# Designing a minibinder for a Tenacibaculum soleae protein

Our target is a DUF3168 domain-containing protein from Tenacibaculum soleae.

Here is the target sequence: MFTEFSTQVNTDLRSVTNLTALLSKGVDGVRPLMAEAEDGDNLVVYRVKNNGLATKDYAQEWQLVVTCWATTYNTAVQIADAVIIGLLEYRKYRFVGGEPQFNEQGQIYTELIFNILK

And here is the 88-residue minibinder we start from: MSEEVKKARKMYLDMIKEIEKEIEKGDLEELLKKLEKLWDYLLEVYKKAIENGDDADDRMQILKMIQFIQKQMDEVEKKIEEKEKKKQ

This is the structural model for those sequences.
């Protein structure tokens, strides 16, 4: 299930044309787990996680975390908007939340959280 | 607030009243269908807000409405599933 969700997320994100058009490496700007030095300045990093006992009835909850990196705040917001629209259109992702954040070097990124429907 | 956002908010508030009325004893499958239609509409309003360059507060309000409708769809689906389990 973890591998299946990660493969599905990879395919879904790489298929969002409005997103990949904003990325430095196009479809290759959709990266699992962590960025690499060669990925360029505009990219998204995704990871899938299982929250285990997310509900009172002990149902498993699968989440997608998408981190949107860019050189400017405006570009980071554009990438985040494209991710939100593109994933919601698949009707198997529920948007949980997200907002701009800063890392220790003062770089701007947006972290988006979705619930994945089974 | 734009005309489209005002219309979306009115439809959203009307849906809240319908949820309160129907969630416990109404036709849950019909309620779910209405929720899904509103969800689709809110996503289109969000897309138009981005295209029109609407301010961030209006876009955030639309996303918050989408989030709430998503939570209601999940709750209604749960209640439908619970009713089906009781038949078994």
């Amino acid at each position: 299930m973890f591998t299946e969700f990660s493969t599905q997320v990879n395919t879904d994100l790489r298929s969002v044309t409005n997103l990949t058009a904003l990325l430095s490496k196009g479809v290759d700007g959709v990266r699992p787990l962590m960025a690499e030095a060669e990925d360029g300045d505009n990219l998204v990093v995704y990871r899938v996680k299982n929250n285990g006992l997310a509900t009172k009835d002990y149902a498993q909850e699968w989440q997608l975390v998408v981190t949107c990196w860019a050189t400017t705040y405006n570009t980071a917001v554009q990438i985040a908007d494209a991710v939100i629209i593109g994933l919601l259109e698949y009707r198997k992702y529920r948007f949980v939340g997200g907002e701009p954040q800063f890392n220790e070097q003062g770089q701007i990124y947006t972290e988006l959280i979705f619930n994945i429907l089974k | 607030m734009s005309e489209e956002v005002k219309k979306a908010r009115k439809m959203y508030l009307d849906m809240i009243k319908e949820i309160e009325k129907e969630i416990e004893k109404g036709d849950l499958e019909e309620l779910l269908k209405k929720l899904e239609k509103l969800w689709d509409y809110l996503l289109e309003v969000y897309k138009k807000a981005i295209e029109n360059g609407d301010d961030a507060d209006d876009r955030m309000q639309i996303l918050k409405m989408i989030q709430f409708i998503q939570k209601q769809m999940d709750e209604v689906e749960k209640k439908i599933e619970e009713k089906e389990k009781k038949k078994q």

Every structure and binding outcome we discuss is a computer prediction, with nothing measured.

## 1. E77D

We begin with E77D, made on the starting design, our first parent, and it is predicted to bind about equally well. On binder helix 3, E77 only grazes the target's R94, and the shorter aspartate makes no lasting contact. There seems little to lose here, and we keep the parent.

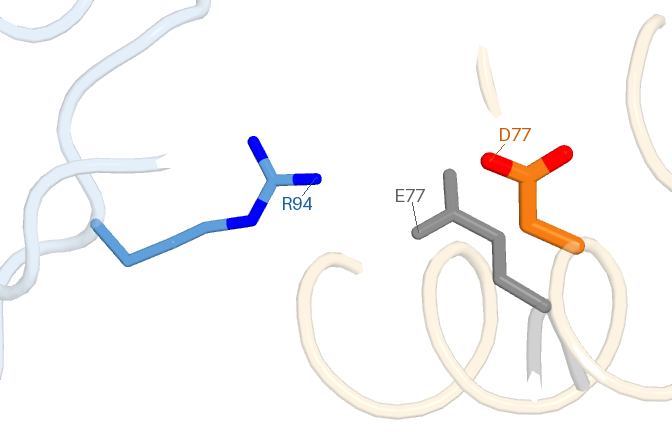
E77D beside target R94, with the old side chain gray, the new one orange and the target's residues blue. These views use one predicted model apiece and draw its polar contacts as dashes; the description keeps to bonds found in a majority of the models.

## 2. D74N

What D74N does to predicted binding is weaken it. D74, also on helix 3, forms a salt bridge with target R94. Asparagine is similar in size but neutral, and the variant cannot be placed reliably on the target. The amide may be a poor substitute in this pairing.

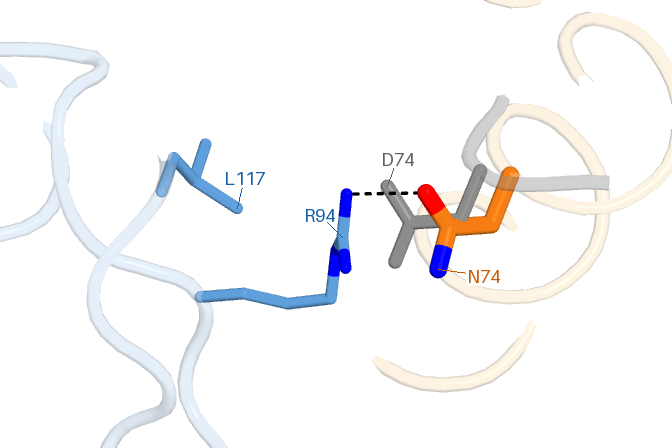
D74N with target R94 and L117.

## 3. Q70K

Q70K greatly destabilizes the modelled complex. From helix 3, Q70 rests against target R94 and hydrogen-bonds to the backbone of target F95, in a strand. We get no trustworthy structure with lysine, but it plausibly disturbs that bond while setting a positive charge beside an arginine.

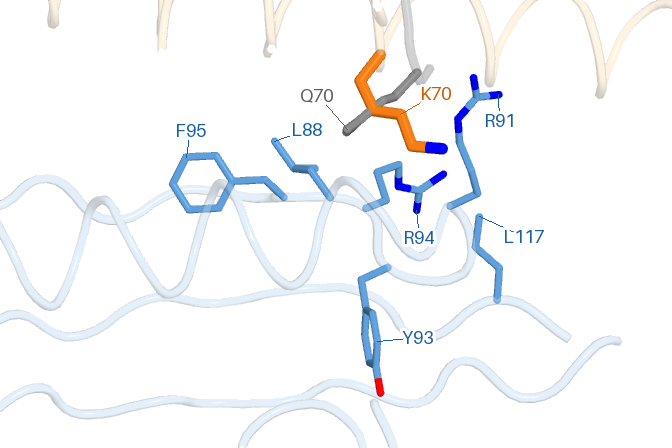
Q70K among target L88, R91, Y93, R94, F95 and L117.

## 4. D74R

For the binder carrying D74R, association is predicted to be less favorable than for the parent. The acid that paired with target R94 becomes another arginine. Repulsion is a reasonable guess, though the binding geometry is uncertain.

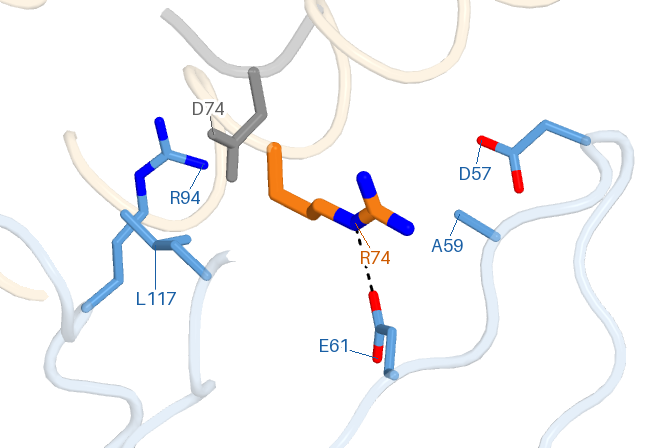
D74R with target D57, A59, E61, R94 and L117.

## 5. L43D

With L43D, the prediction is a large loss of affinity. L43, on binder helix 2, lies against L88 and E89 of a target helix. No dependable arrangement emerges with aspartate, which probably gives up hydrophobic contact and brings a like charge close to E89.

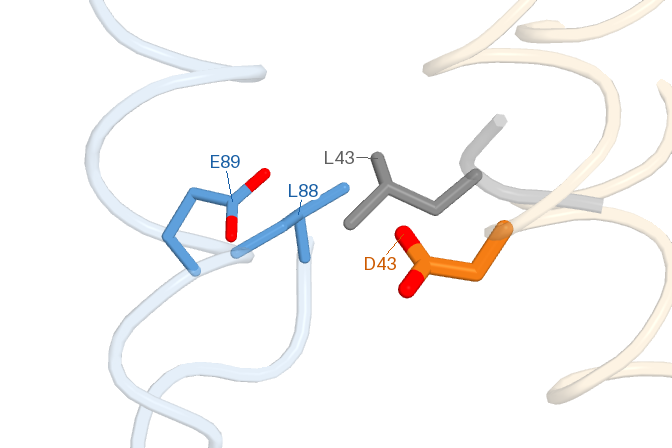
L43D facing target L88 and E89.

## 6. D40Q

We build D40Q from the same parent, and it is predicted to be the weaker binder. D40, on helix 2, makes a salt bridge to R91 in a target loop. With glutamine the complex is poorly defined, which suggests that the charge matters here.

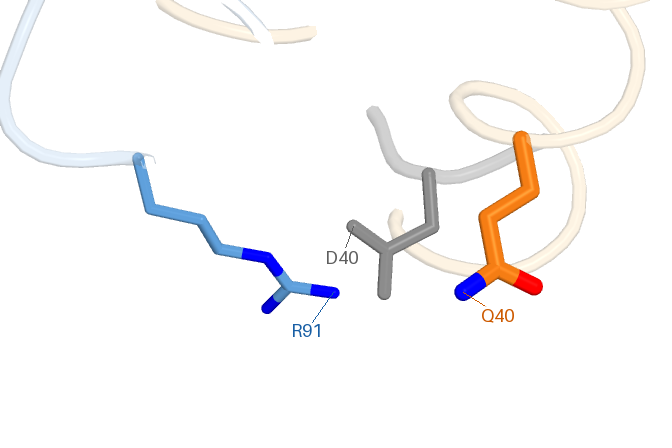
D40Q near target R91.

## 7. L43F

What L43F does to computed binding is strengthen it. Phenylalanine keeps leucine's contacts with target L88 and E89 and also reaches I85. Taken with the aspartate result, this suggests a site that rewards broad nonpolar coverage. This variant becomes our parent.

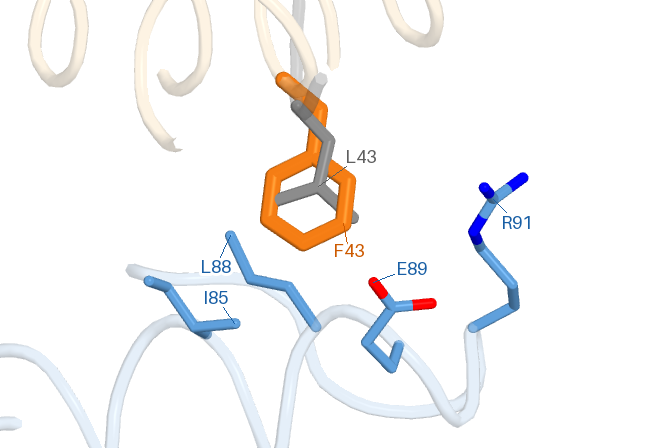
L43F with target I85, L88, E89 and R91.

## 8. D40S and K47R

Together, D40S and K47R strongly destabilize the predicted complex. In the parent, D40 pairs with target R91, while K47, further along helix 2, lies on target I85 and pairs with E89. Serine removes one charge, and arginine reshapes the other. With no reliable structure and neither substitution tried alone, we cannot divide the blame.

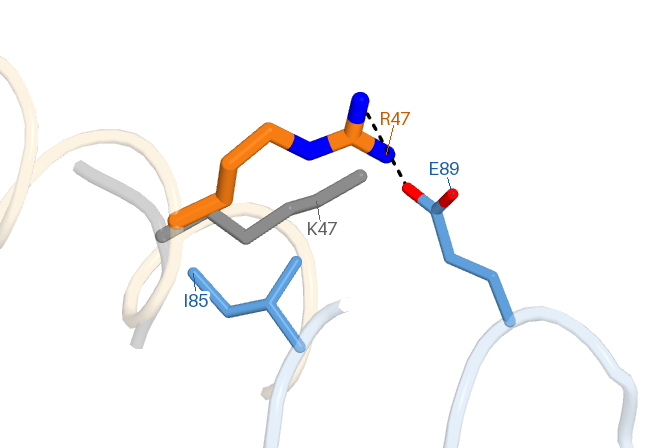
K47R with target I85 and E89.

## 9. D40E

For the binder carrying D40E, predicted association is on par with the parent. Glutamate is one methylene longer than aspartate and keeps the salt bridge to target R91. Either acid seems to serve in this setting, and the parent stays.

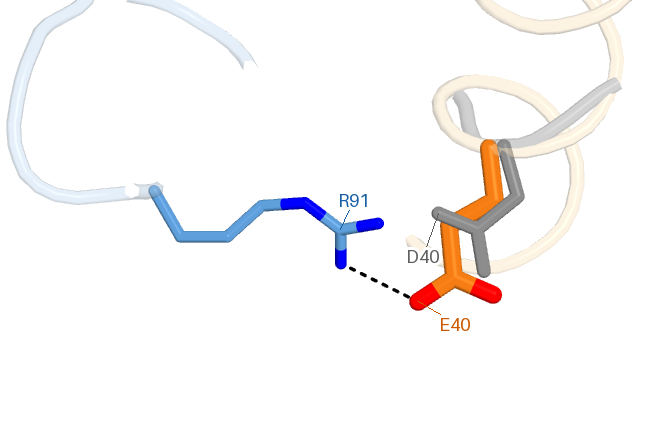
D40E beside target R91.

## 10. Y46E and K47A

For Y46E with K47A, we see a steep drop in predicted affinity. On helix 2, Y46 hydrogen-bonds to target D81 and covers I84 and I85. Glutamate would put an acid near D81, while alanine cannot keep K47's salt bridge to target E89. Either could hurt, and the variant's placement is too uncertain to tell us more.

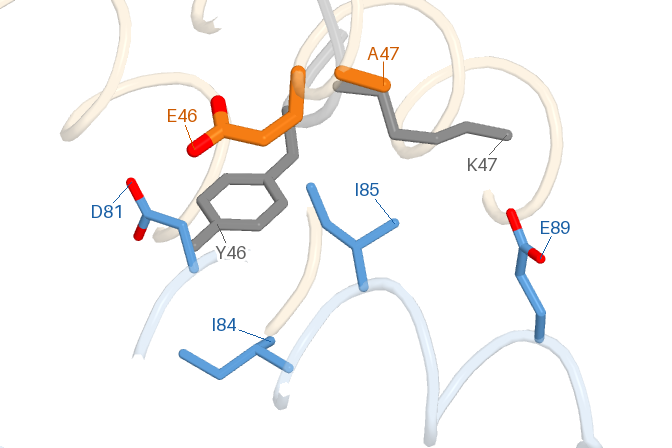
Y46E and K47A opposite target D81, I84, I85 and E89.

## 11. D40E and D74T

The variant combining D40E and D74T is predicted to be a much stronger binder than its parent. E40 keeps the salt bridge to target R91 and also lies against it, while T74 replaces the salt bridge to target R94 with a hydrogen bond. Elsewhere, binder Q67 and M73 gain packing against target V96 and R94, respectively, and binder W39 loses touch with target L88.

D40E alone changes little, so we suspect that threonine contributes, either by itself or with E40. Evidently position 74 can do without a charge. We carry both substitutions forward.

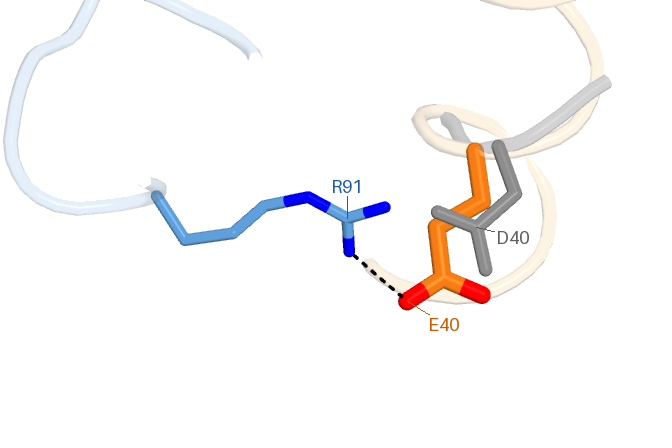
D40E with target R91.

## 12. K78R

K78R leaves predicted binding about where it is. Neither lysine nor arginine holds a steady contact with the target from this helix 3 position, and the charge is unchanged. We stay with lysine.

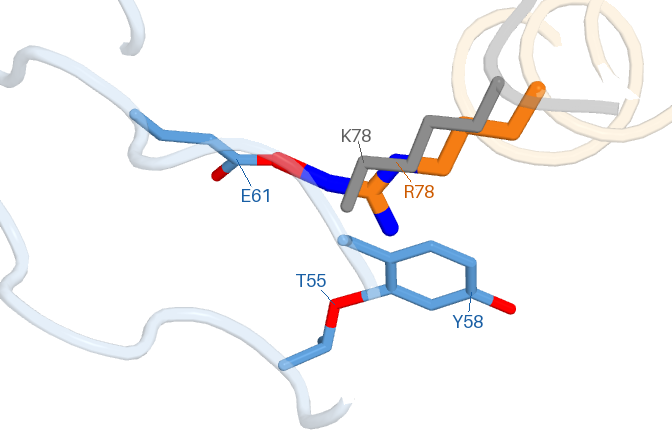
K78R with target T55, Y58 and E61.

## 13. M11S

With M11S, the stability of the modelled complex is essentially unchanged. Position 11 is on binder helix 1, where neither methionine nor serine engages the target, which probably explains the indifference. The parent stands.

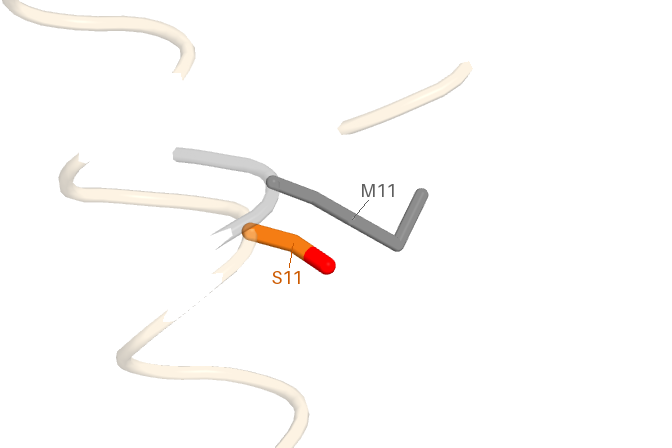
M11S, with no target residue near enough to draw.

## 14. V5Q and E40D

For the binder carrying V5Q and E40D, computed association is disfavored relative to the parent. Position 5, on helix 1, makes no lasting target contact either way. D40 retains the salt bridge to target R91 but loses glutamate's packing there, while binder W39 regains target L88. The longer acid may suit this parent better, but V5Q could also affect the binder's own fold.

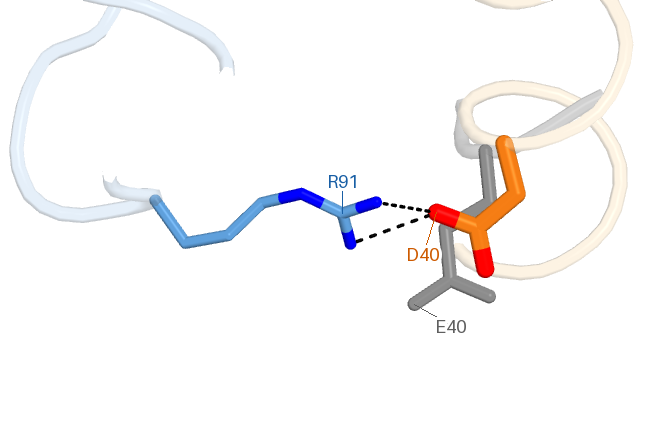
E40D next to target R91.

## 15. E77L and E82T

E77L with E82T brings a large predicted loss of affinity. In this parent, E77 forms a salt bridge with target R94, which it only grazed at the start. E82, further along helix 3, has no steady target partner. Losing the bridge is the likelier cause, but the substitutions come together and yield no convincing bound structure.

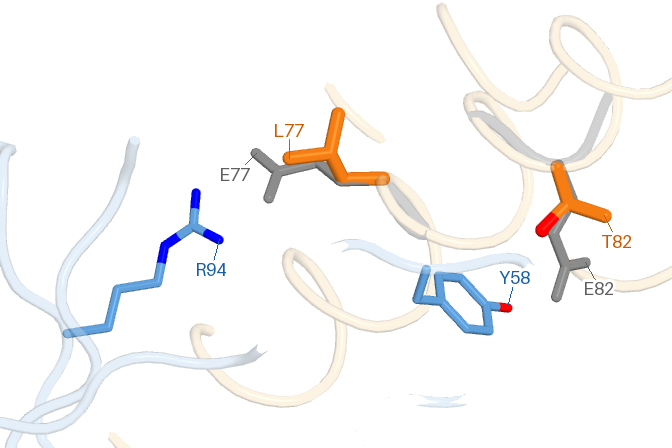
E77L and E82T laid onto the parent's pose, with target Y58 and R94.

## 16. E40Y and K85G

Built from the same parent, the variant with E40Y and K85G is expected to bind more weakly. Tyrosine lies against target R91 and hydrogen-bonds to it, but the salt bridge is gone. Glycine removes K85's glancing contact with target D57 and may loosen the end of helix 3. The result fits a preference for an acid at position 40 without isolating it.

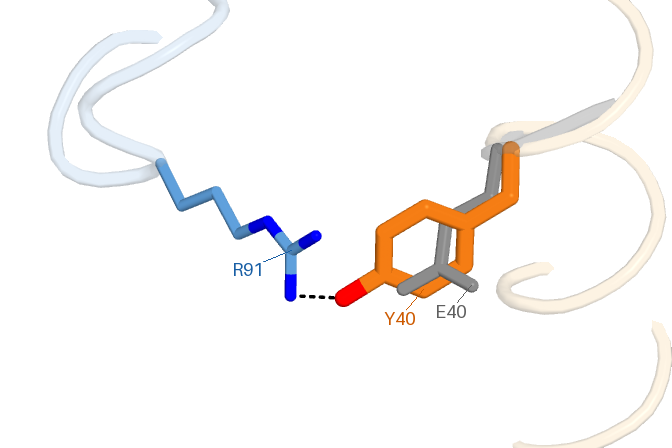
E40Y beside target R91.

## 17. Q67A

What Q67A does is strengthen predicted binding. On helix 3, Q67 touches target V96 and hydrogen-bonds to its backbone. Alanine gives that up and settles against target F95, while binder Y46 picks up a contact with target I84. Perhaps a small, helix-favoring side chain allows a closer fit that outweighs the hydrogen bond. This becomes the parent.

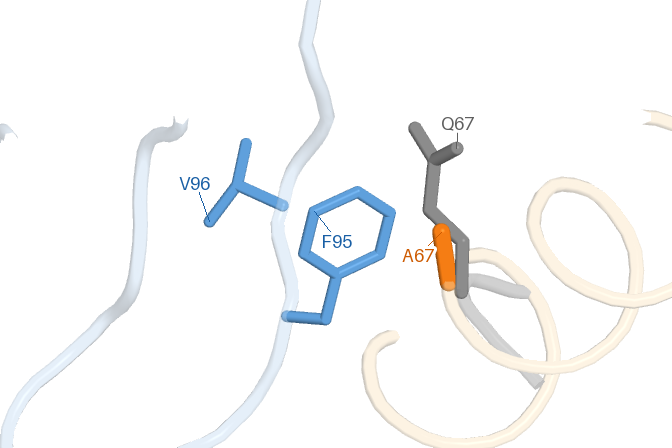
Q67A with target F95 and V96.

## 18. K78R

On this parent, K78R leaves the modelled complex about as stable as before. Arginine now reaches target Y58, where lysine has no steady contact. So an added contact need not bring a predicted gain, and we keep the parent.

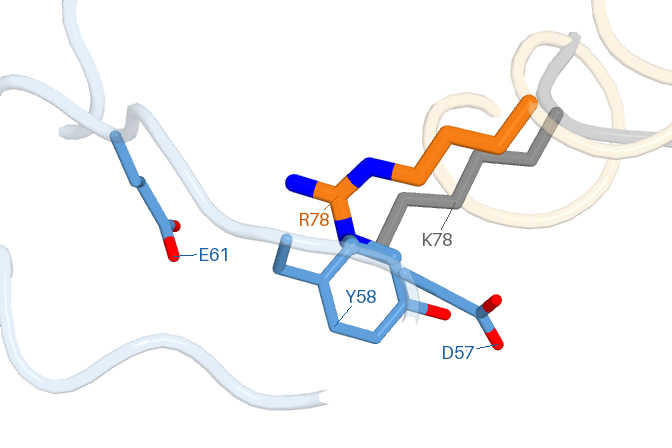
K78R with target D57, Y58 and E61.

## What this target wants from a binder

Our best design carries D40E, L43F, Q67A and D74T, and is predicted to bind far better than the starting one, with a confidently modelled interface.

Here is its sequence: MSEEVKKARKMYLDMIKEIEKEIEKGDLEELLKKLEKLWEYLFEVYKKAIENGDDADDRMQILKMIAFIQKQMTEVEKKIEEKEKKKQ

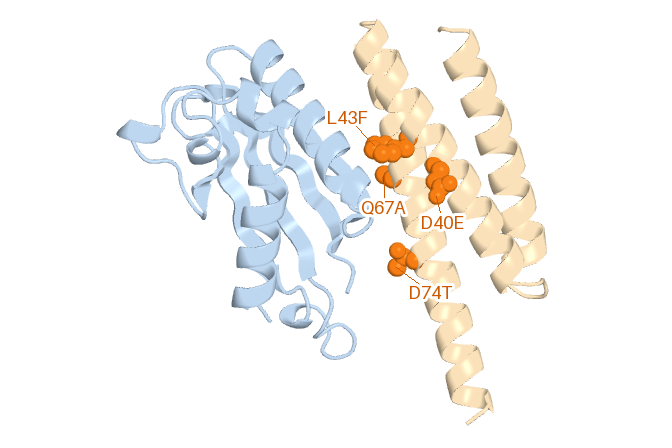
The final complex, with the target pale blue, the binder pale orange and side chains that differ from the start as orange spheres.

Against the target's helix, the predictions favor nonpolar bulk flanked by complementary charges. Binder F43 covers target I85, L88 and E89, while binder Y46, I50 and L63 extend the packing across target D81, I84, I85 and F95. At one end, binder K47 pairs with target E89. At the other, target D81 takes a salt bridge from binder R59 and a hydrogen bond from Y46.

Along the target's strand, they favor a small residue at binder position 67, against target F95, and glutamine at 70 to bond with that residue's backbone. Target R94 is surrounded by binder Q70, M73, T74 and E77, which supply packing, a hydrogen bond and a negative charge.

At the target's loop, binder W39 rests on R91, and the variants favor an acid at position 40, with glutamate chosen alongside T74. We should be cautious about the reason, since E40's salt bridge is not among the final model's contacts.

Finally, the predictions argue against an acid at binder position 43, lysine at 70, and asparagine or arginine at 74. Paired substitutions also warn, less directly, against disturbing Y46, K47 or the charge on E77.